Engineer: The target is a nucleoside triphosphate pyrophosphatase from Pseudomonadota, possibly just one domain, and the binder is a nanobody.

Target sequence: MSAPLPLPQLVLASGSRTRAAMLEQAGVSAILDKPLVDEDEVKAAGRAEGVPADIVAEALAELKAQRITRRHPGALVVGADQMLECEGRWFDKPADLAAARAQLLDLRGRTHRLVSCAVVVRDGERIWHKVDSARLTMRNFTEAFLDEYLTRVGDDVLHSVGAYQLEGLGAQLFQRVEGDFFTILGLPLLPLLGFLRVHGVGRE

Starting nanobody: QLQLVESGGGLVQAGGSMRLSCAASRNVIFLEMGWHRQAPGKQRELVAKIFDSWTDYADSVKGRFTISRDNTKNTVYLQMNSLKVEDTAVYYCAARPLFGRELYWGQGTQVTVSS

What is the site like?

Analyst: It is mostly helical. The target's V42, A45, I55, V56 and A59 form a nonpolar patch, with acidic E49 and E62 and basic R67, R70 and R126 also lining the site. Numbering is sequential along each chain, with no antibody scheme. Every structure and outcome here is computed, with no affinity measurements behind it. Each trial is compared with the best design so far, the reference.

Engineer: Would S53->I in CDR2 be a step backward for this binder?

Analyst: No, a large predicted step forward, and it becomes the reference. Serine only grazes the target's Q66 and R70, whereas isoleucine rests against R67, plausibly covering the nonpolar stem of that arginine. The pose also shifts, bringing the binder's D52 closer against R67, so the benefit may extend beyond one side chain.

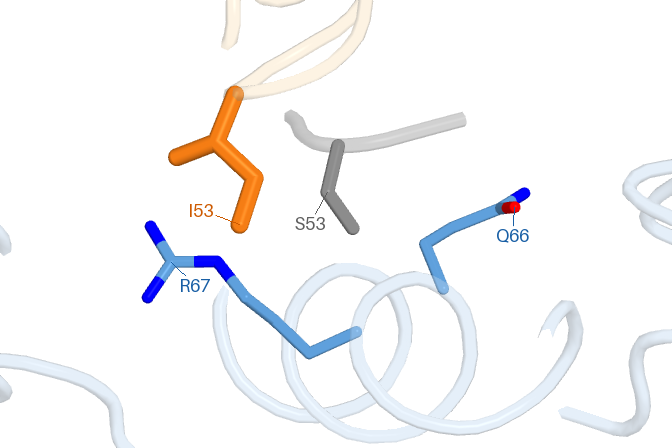
S53->I beside the target's Q66 and R67, with the old side chain gray, the new one orange and target residues blue. Only one of the repeated predictions is pictured each time, with dashes for its possible hydrogen bonds; the description keeps to bonds found in a majority of the models.

Engineer: Is the variant with F51->K in CDR2 and R101->E in CDR3 stronger than the reference?

Analyst: No, it is predicted to be far weaker. Position 51 trades packing against the target's Q66 for a salt bridge to E62. Position 101 loses its own bridge to E62 and its contact with R126, and the binder moves. The new bridge apparently cannot compensate.

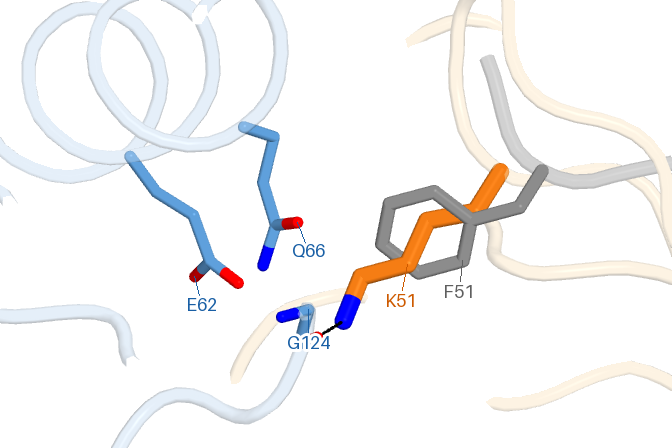
F51->K with the target's E62, Q66 and G124.

Engineer: I'm tempted to drop D56->S with R101->E from the panel. Would I miss a better binder?

Analyst: No, drop it; predicted binding declines sharply. No reliable pose emerges. In the reference, the binder's D56 in CDR2 pairs with the target's R70, and R101 with E62, so losing two salt bridges is a likely cause.

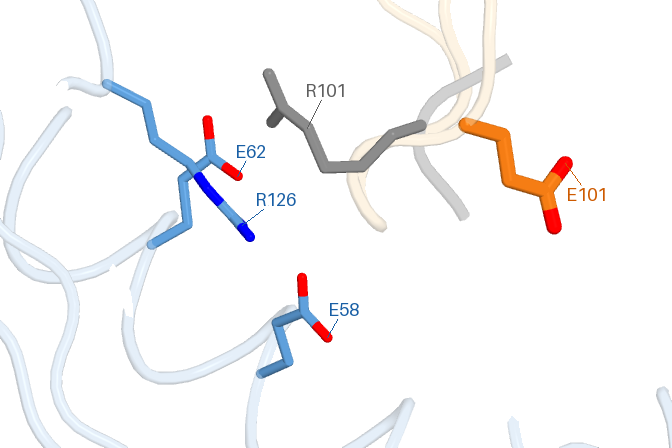
R101->E laid onto the earlier design's pose, with the target's E58, E62 and R126.

Engineer: Would L31->Y in CDR1 be a setback?

Analyst: Yes, modelled binding worsens greatly. Leucine just brushes the target's E62 and L63, and the tyrosine variant cannot be placed with confidence. There may be too little room for an aromatic ring.

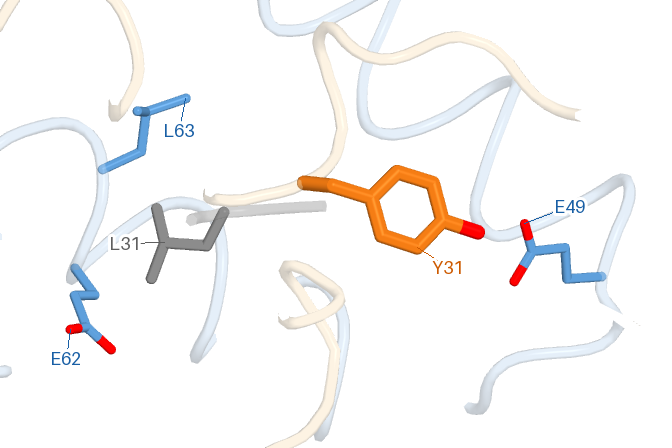
L31->Y with the target's E49, E62 and L63.

Engineer: Does I53->G with R101->D make a stronger binder?

Analyst: No, a much weaker one in the prediction, with no dependable pose. Glycine removes the side chain lying against the target's R67, while aspartate puts a negative charge where arginine pairs with the target's E62. Either could hurt.

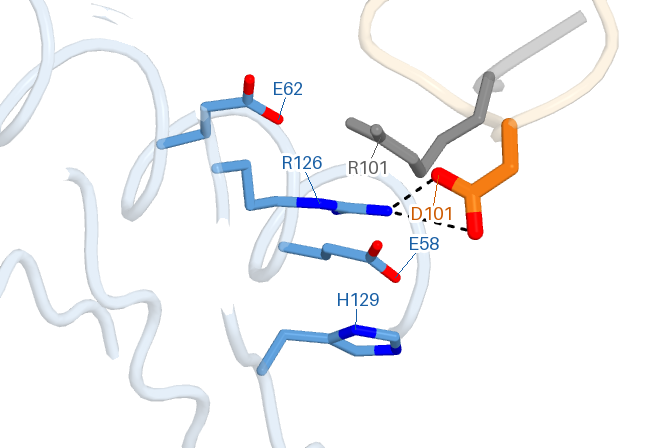
R101->D with the target's E58, E62, R126 and H129.

Engineer: Would skipping I53->Y with W54->D mean missing an improvement?

Analyst: No, expected binding falls steeply. These CDR2 residues normally lie against the target's R67 and R70. The variant's placement is uncertain, but it suggests that offering those arginines an acid may not make up for disturbed packing.

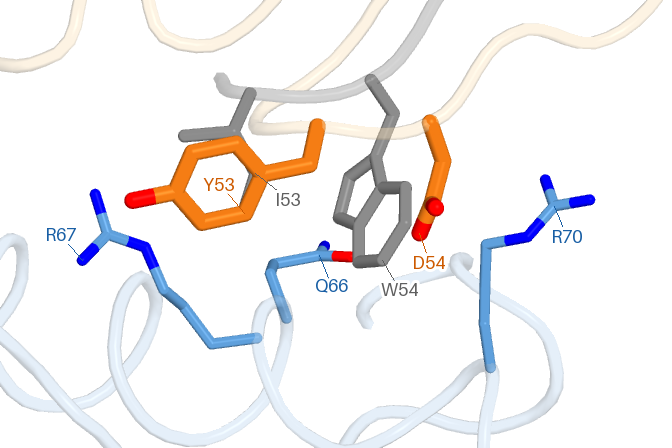
W54->D and I53->Y with the target's Q66, R67 and R70.

Engineer: Is V28->F in CDR1 a step backward?

Analyst: Yes, predicted binding worsens. Valine sits against the target's E49, while the larger phenylalanine hardly touches it, and the binder's F99 loses its E49 contact too. The compact side chain seems to fit better.

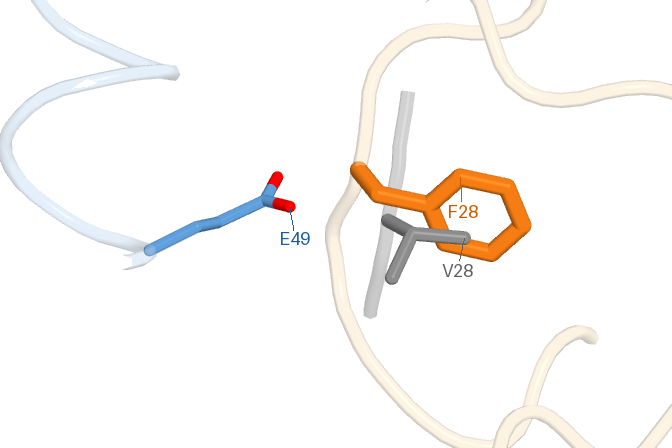
V28->F beside the target's E49.

Engineer: Is the variant with L31->W and I53->E stronger than the reference?

Analyst: No, it is computed to be far weaker, and its pose is unresolved. Glutamate could in principle pair with the target's R67, but it replaces isoleucine's nonpolar contact there. Tryptophan may crowd the target's E62 and L63, as suspected for tyrosine, so the blame cannot be assigned.

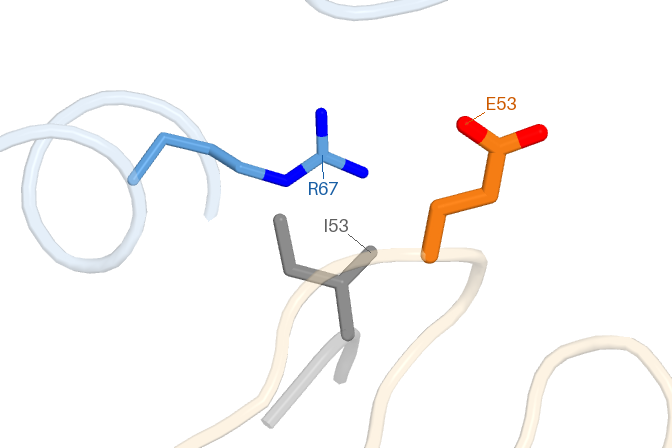
I53->E beside the target's R67.

Engineer: If I leave out F51->N with R101->E, do I lose a better binder?

Analyst: No, modelled binding declines. Asparagine keeps little of phenylalanine's contact with the target's Q66. The binder's E101 forms a salt bridge to R126, but gives up the one to E62 and sits near the target's E58, which probably repels it. The binder's D52 also loses packing against L63 and R67.

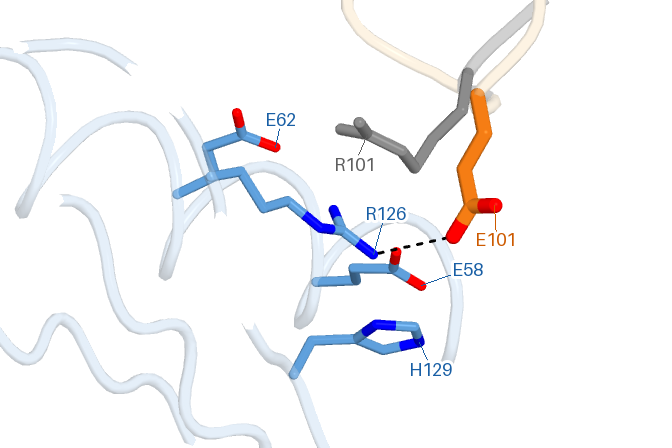
R101->E with the target's E58, E62, R126 and H129.

Engineer: Would F51->K with W54->Y set the binder back?

Analyst: No, it is a predicted step forward, and both join I53 in the reference. Lysine exchanges packing against the target's Q66 for a hydrogen bond to the G124 backbone. Tyrosine keeps a ring against R70 and adds a hydrogen bond to the R67 backbone. Either substitution may help. Unlike the earlier lysine variant, this one retains the binder's R101, a reminder that a losing pair does not condemn both members.

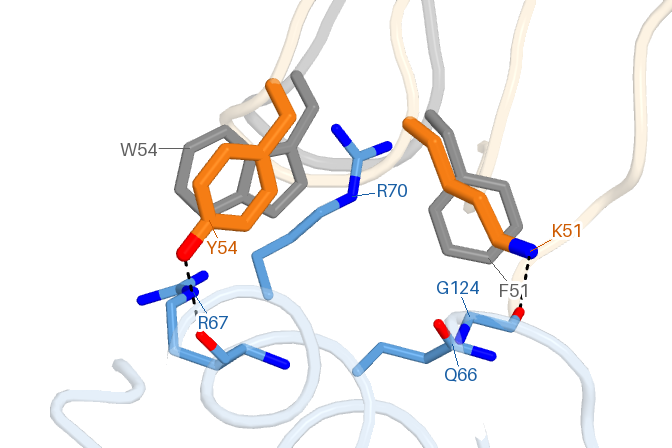
W54->Y and F51->K with the target's Q66, R67, R70 and G124.

Engineer: Does R101->S with L103->I, both in CDR3, bind more strongly than this reference?

Analyst: No, far more weakly, by prediction. Serine loses arginine's bridge to the target's E62 and its packing against R126. Neither residue at binder position 103 makes a lasting target contact, so the missing arginine is the likelier cause.

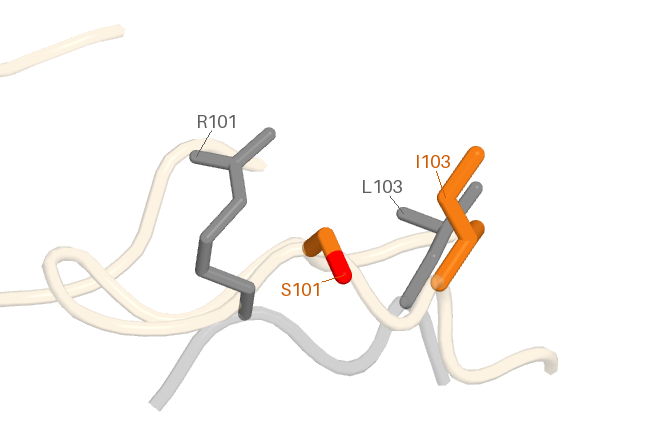
R101->S and L103->I, with the old binder laid onto the new pose and no target residue close enough to draw.

Engineer: I'm inclined to drop F99->R with G100->V. Would that cost me a better binder?

Analyst: No, computed binding drops heavily, leaving no trustworthy pose. F99 in CDR3 nestles among the target's V42, A45, G46, E49, V51, I55, V56 and A59, a largely nonpolar surface that should suit arginine poorly. Valine may also restrict the loop where glycine skims I55.

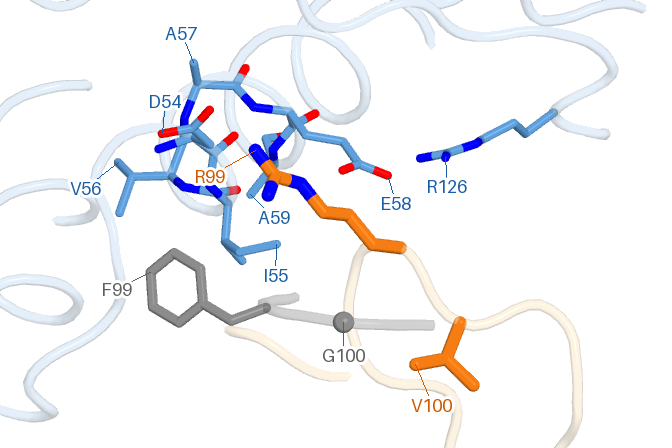
F99->R and G100->V laid onto the earlier design's pose, with target residues including I55, V56, E58 and A59.

Engineer: Would L98->T with F99->G be a step backward?

Analyst: Yes, a large one in predicted binding. Glycine gives up nearly all the ring's contacts. Threonine still meets the target's A59, but exchanges leucine's V42 and L63 contacts for I55 and E58. The binder repositions and its D56 loses the bridge to R70, suggesting that this nonpolar CDR3 pair helps anchor the whole interface.

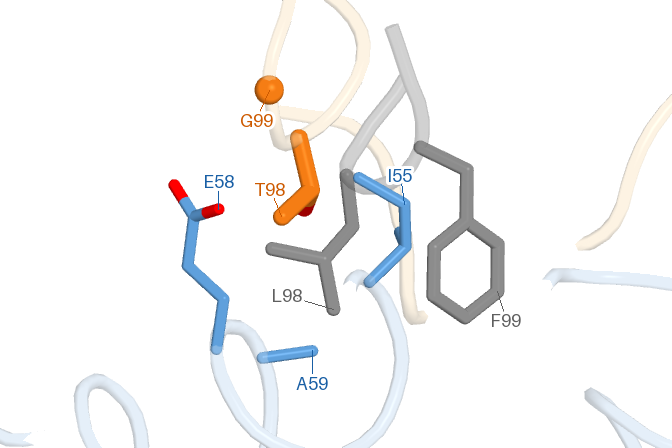
F99->G and L98->T with the target's I55, E58 and A59, the old binder laid onto the new pose.

Engineer: Is the variant with Y54->W and G100->S stronger than the reference?

Analyst: Yes, it is predicted to be stronger, and both carry forward. Tryptophan stays against the target's R70 and hydrogen-bonds to the backbone of Q66 instead of R67. The binder's D52 picks up a bond to the R67 backbone, and its K51 gains Q66 packing and a salt bridge to E125. Serine lacks even glycine's light touch on I55, so direct contacts do not explain any part it plays.

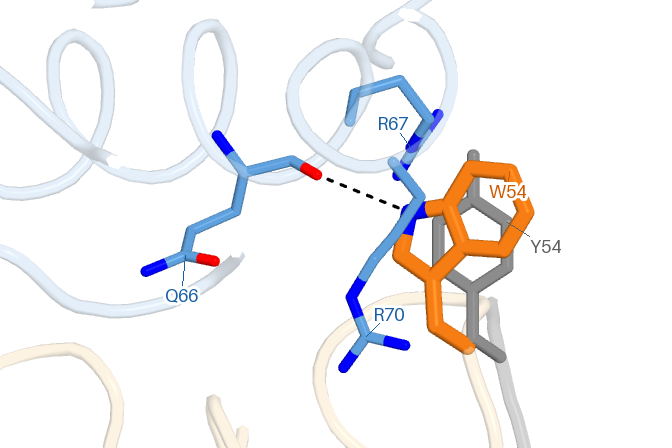
Y54->W with the target's Q66, R67 and R70.

Engineer: Would setting aside K51->F with R101->L mean overlooking a better binder?

Analyst: No, expected binding is far poorer. Phenylalanine keeps contact with the target's Q66 but loses the G124 hydrogen bond and the E125 bridge. Leucine only grazes E58 and R126. The binder's R96 takes over pairing with E62, apparently without making up for these losses.

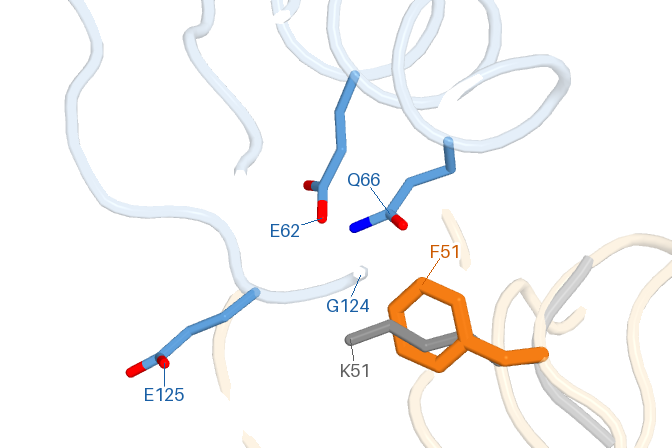
K51->F with the target's E62, Q66, G124 and E125.

Engineer: Would L98->K move the design backward?

Analyst: Yes, predicted binding worsens greatly, and no convincing pose remains. Leucine lies against the target's V42 and A59, where partly burying a charge is probably costly. This single substitution shows that position 98 matters in its own right.

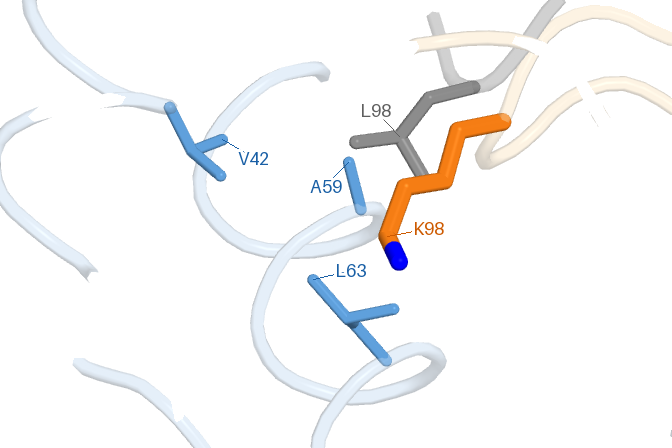
L98->K laid onto the earlier design's pose, with the target's V42, A59 and L63.

Engineer: Is the D52->Y variant a stronger binder?

Analyst: No, it is modelled as far weaker. This CDR2 aspartate fits against the target's L63 and R67, holding R67 through both a salt bridge and a backbone hydrogen bond. Tyrosine removes the charge and adds bulk, and without a reliable pose I cannot say which matters more.

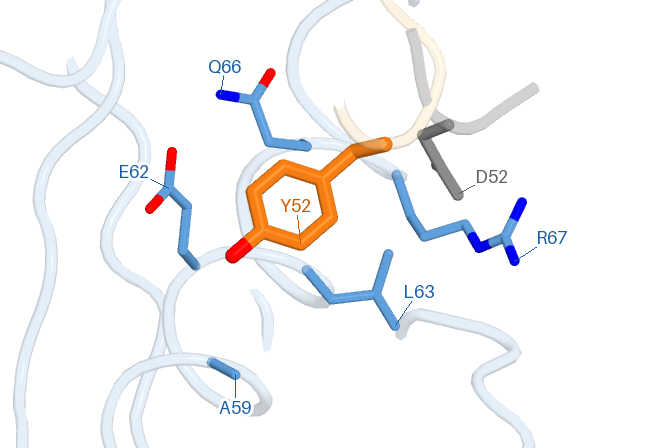
D52->Y with the target's A59, E62, L63, Q66 and R67.

Engineer: I'm tempted to drop D52->N with D56->E. Would I miss a better binder?

Analyst: No, drop it; predicted binding declines sharply. Asparagine touches the target's L63 and Q66 but lets go of R67. Glutamate keeps the charge at binder position 56 yet loses the R70 bridge. The pose changes, and the binder's K51 parts from Q66 and G124. Both substitutions look conservative, but charge, reach or both seem to matter here.

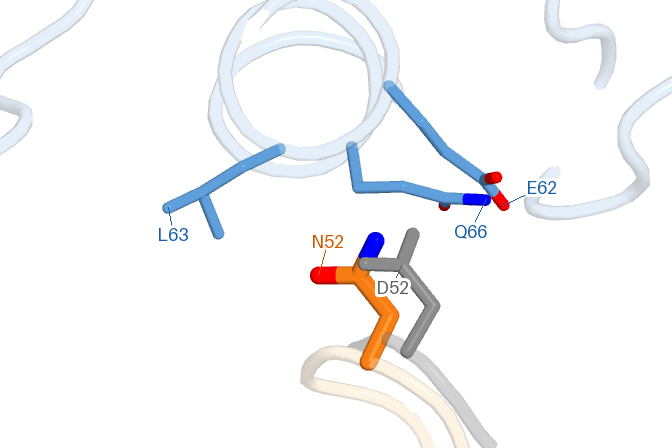
D52->N with the target's E62, L63 and Q66, the old binder laid onto the new pose.

Engineer: Which design comes out best overall?

Analyst: The one carrying F51->K, S53->I and G100->S, with W54 as at the start. It is predicted to bind far better than the starting nanobody, and its interface is modelled with confidence.

Final sequence: QLQLVESGGGLVQAGGSMRLSCAASRNVIFLEMGWHRQAPGKQRELVAKIKDIWTDYADSVKGRFTISRDNTKNTVYLQMNSLKVEDTAVYYCAARPLFSRELYWGQGTQVTVSS

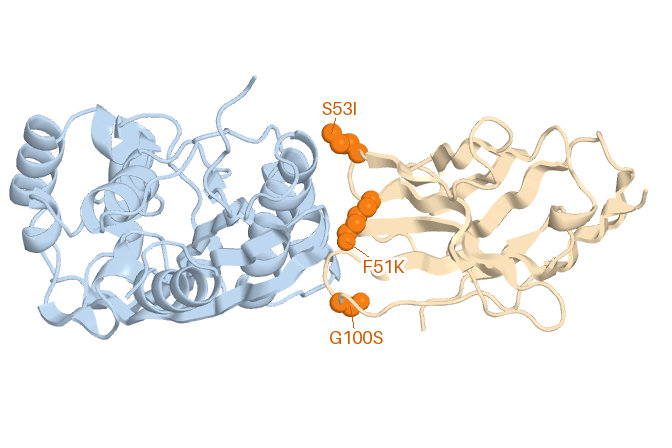
The whole final complex, with the target pale blue, the binder pale orange and side chains that differ from the start as orange spheres.

Engineer: So what does this target want from a binder?

Analyst: In CDR3, the predictions favor nonpolar L98 and aromatic F99 on the target's patch around V42 and A59, with R101 pairing with the target's E62. Every variant lacking that arginine fares worse, although it is never changed alone.

In CDR2, they favor meeting the target's R67 and R70 with both charge and packing: short acids at 52 and 56, isoleucine at 53 and an aromatic ring at 54. Alongside R101, lysine at 51 suits the target's G124 backbone and acidic E125.

They disfavor large rings at binder positions 28, 31 and 52, charged or shrunken side chains on the nonpolar patch, and even mild-looking substitutions that break the salt bridges to the target's R67 and R70.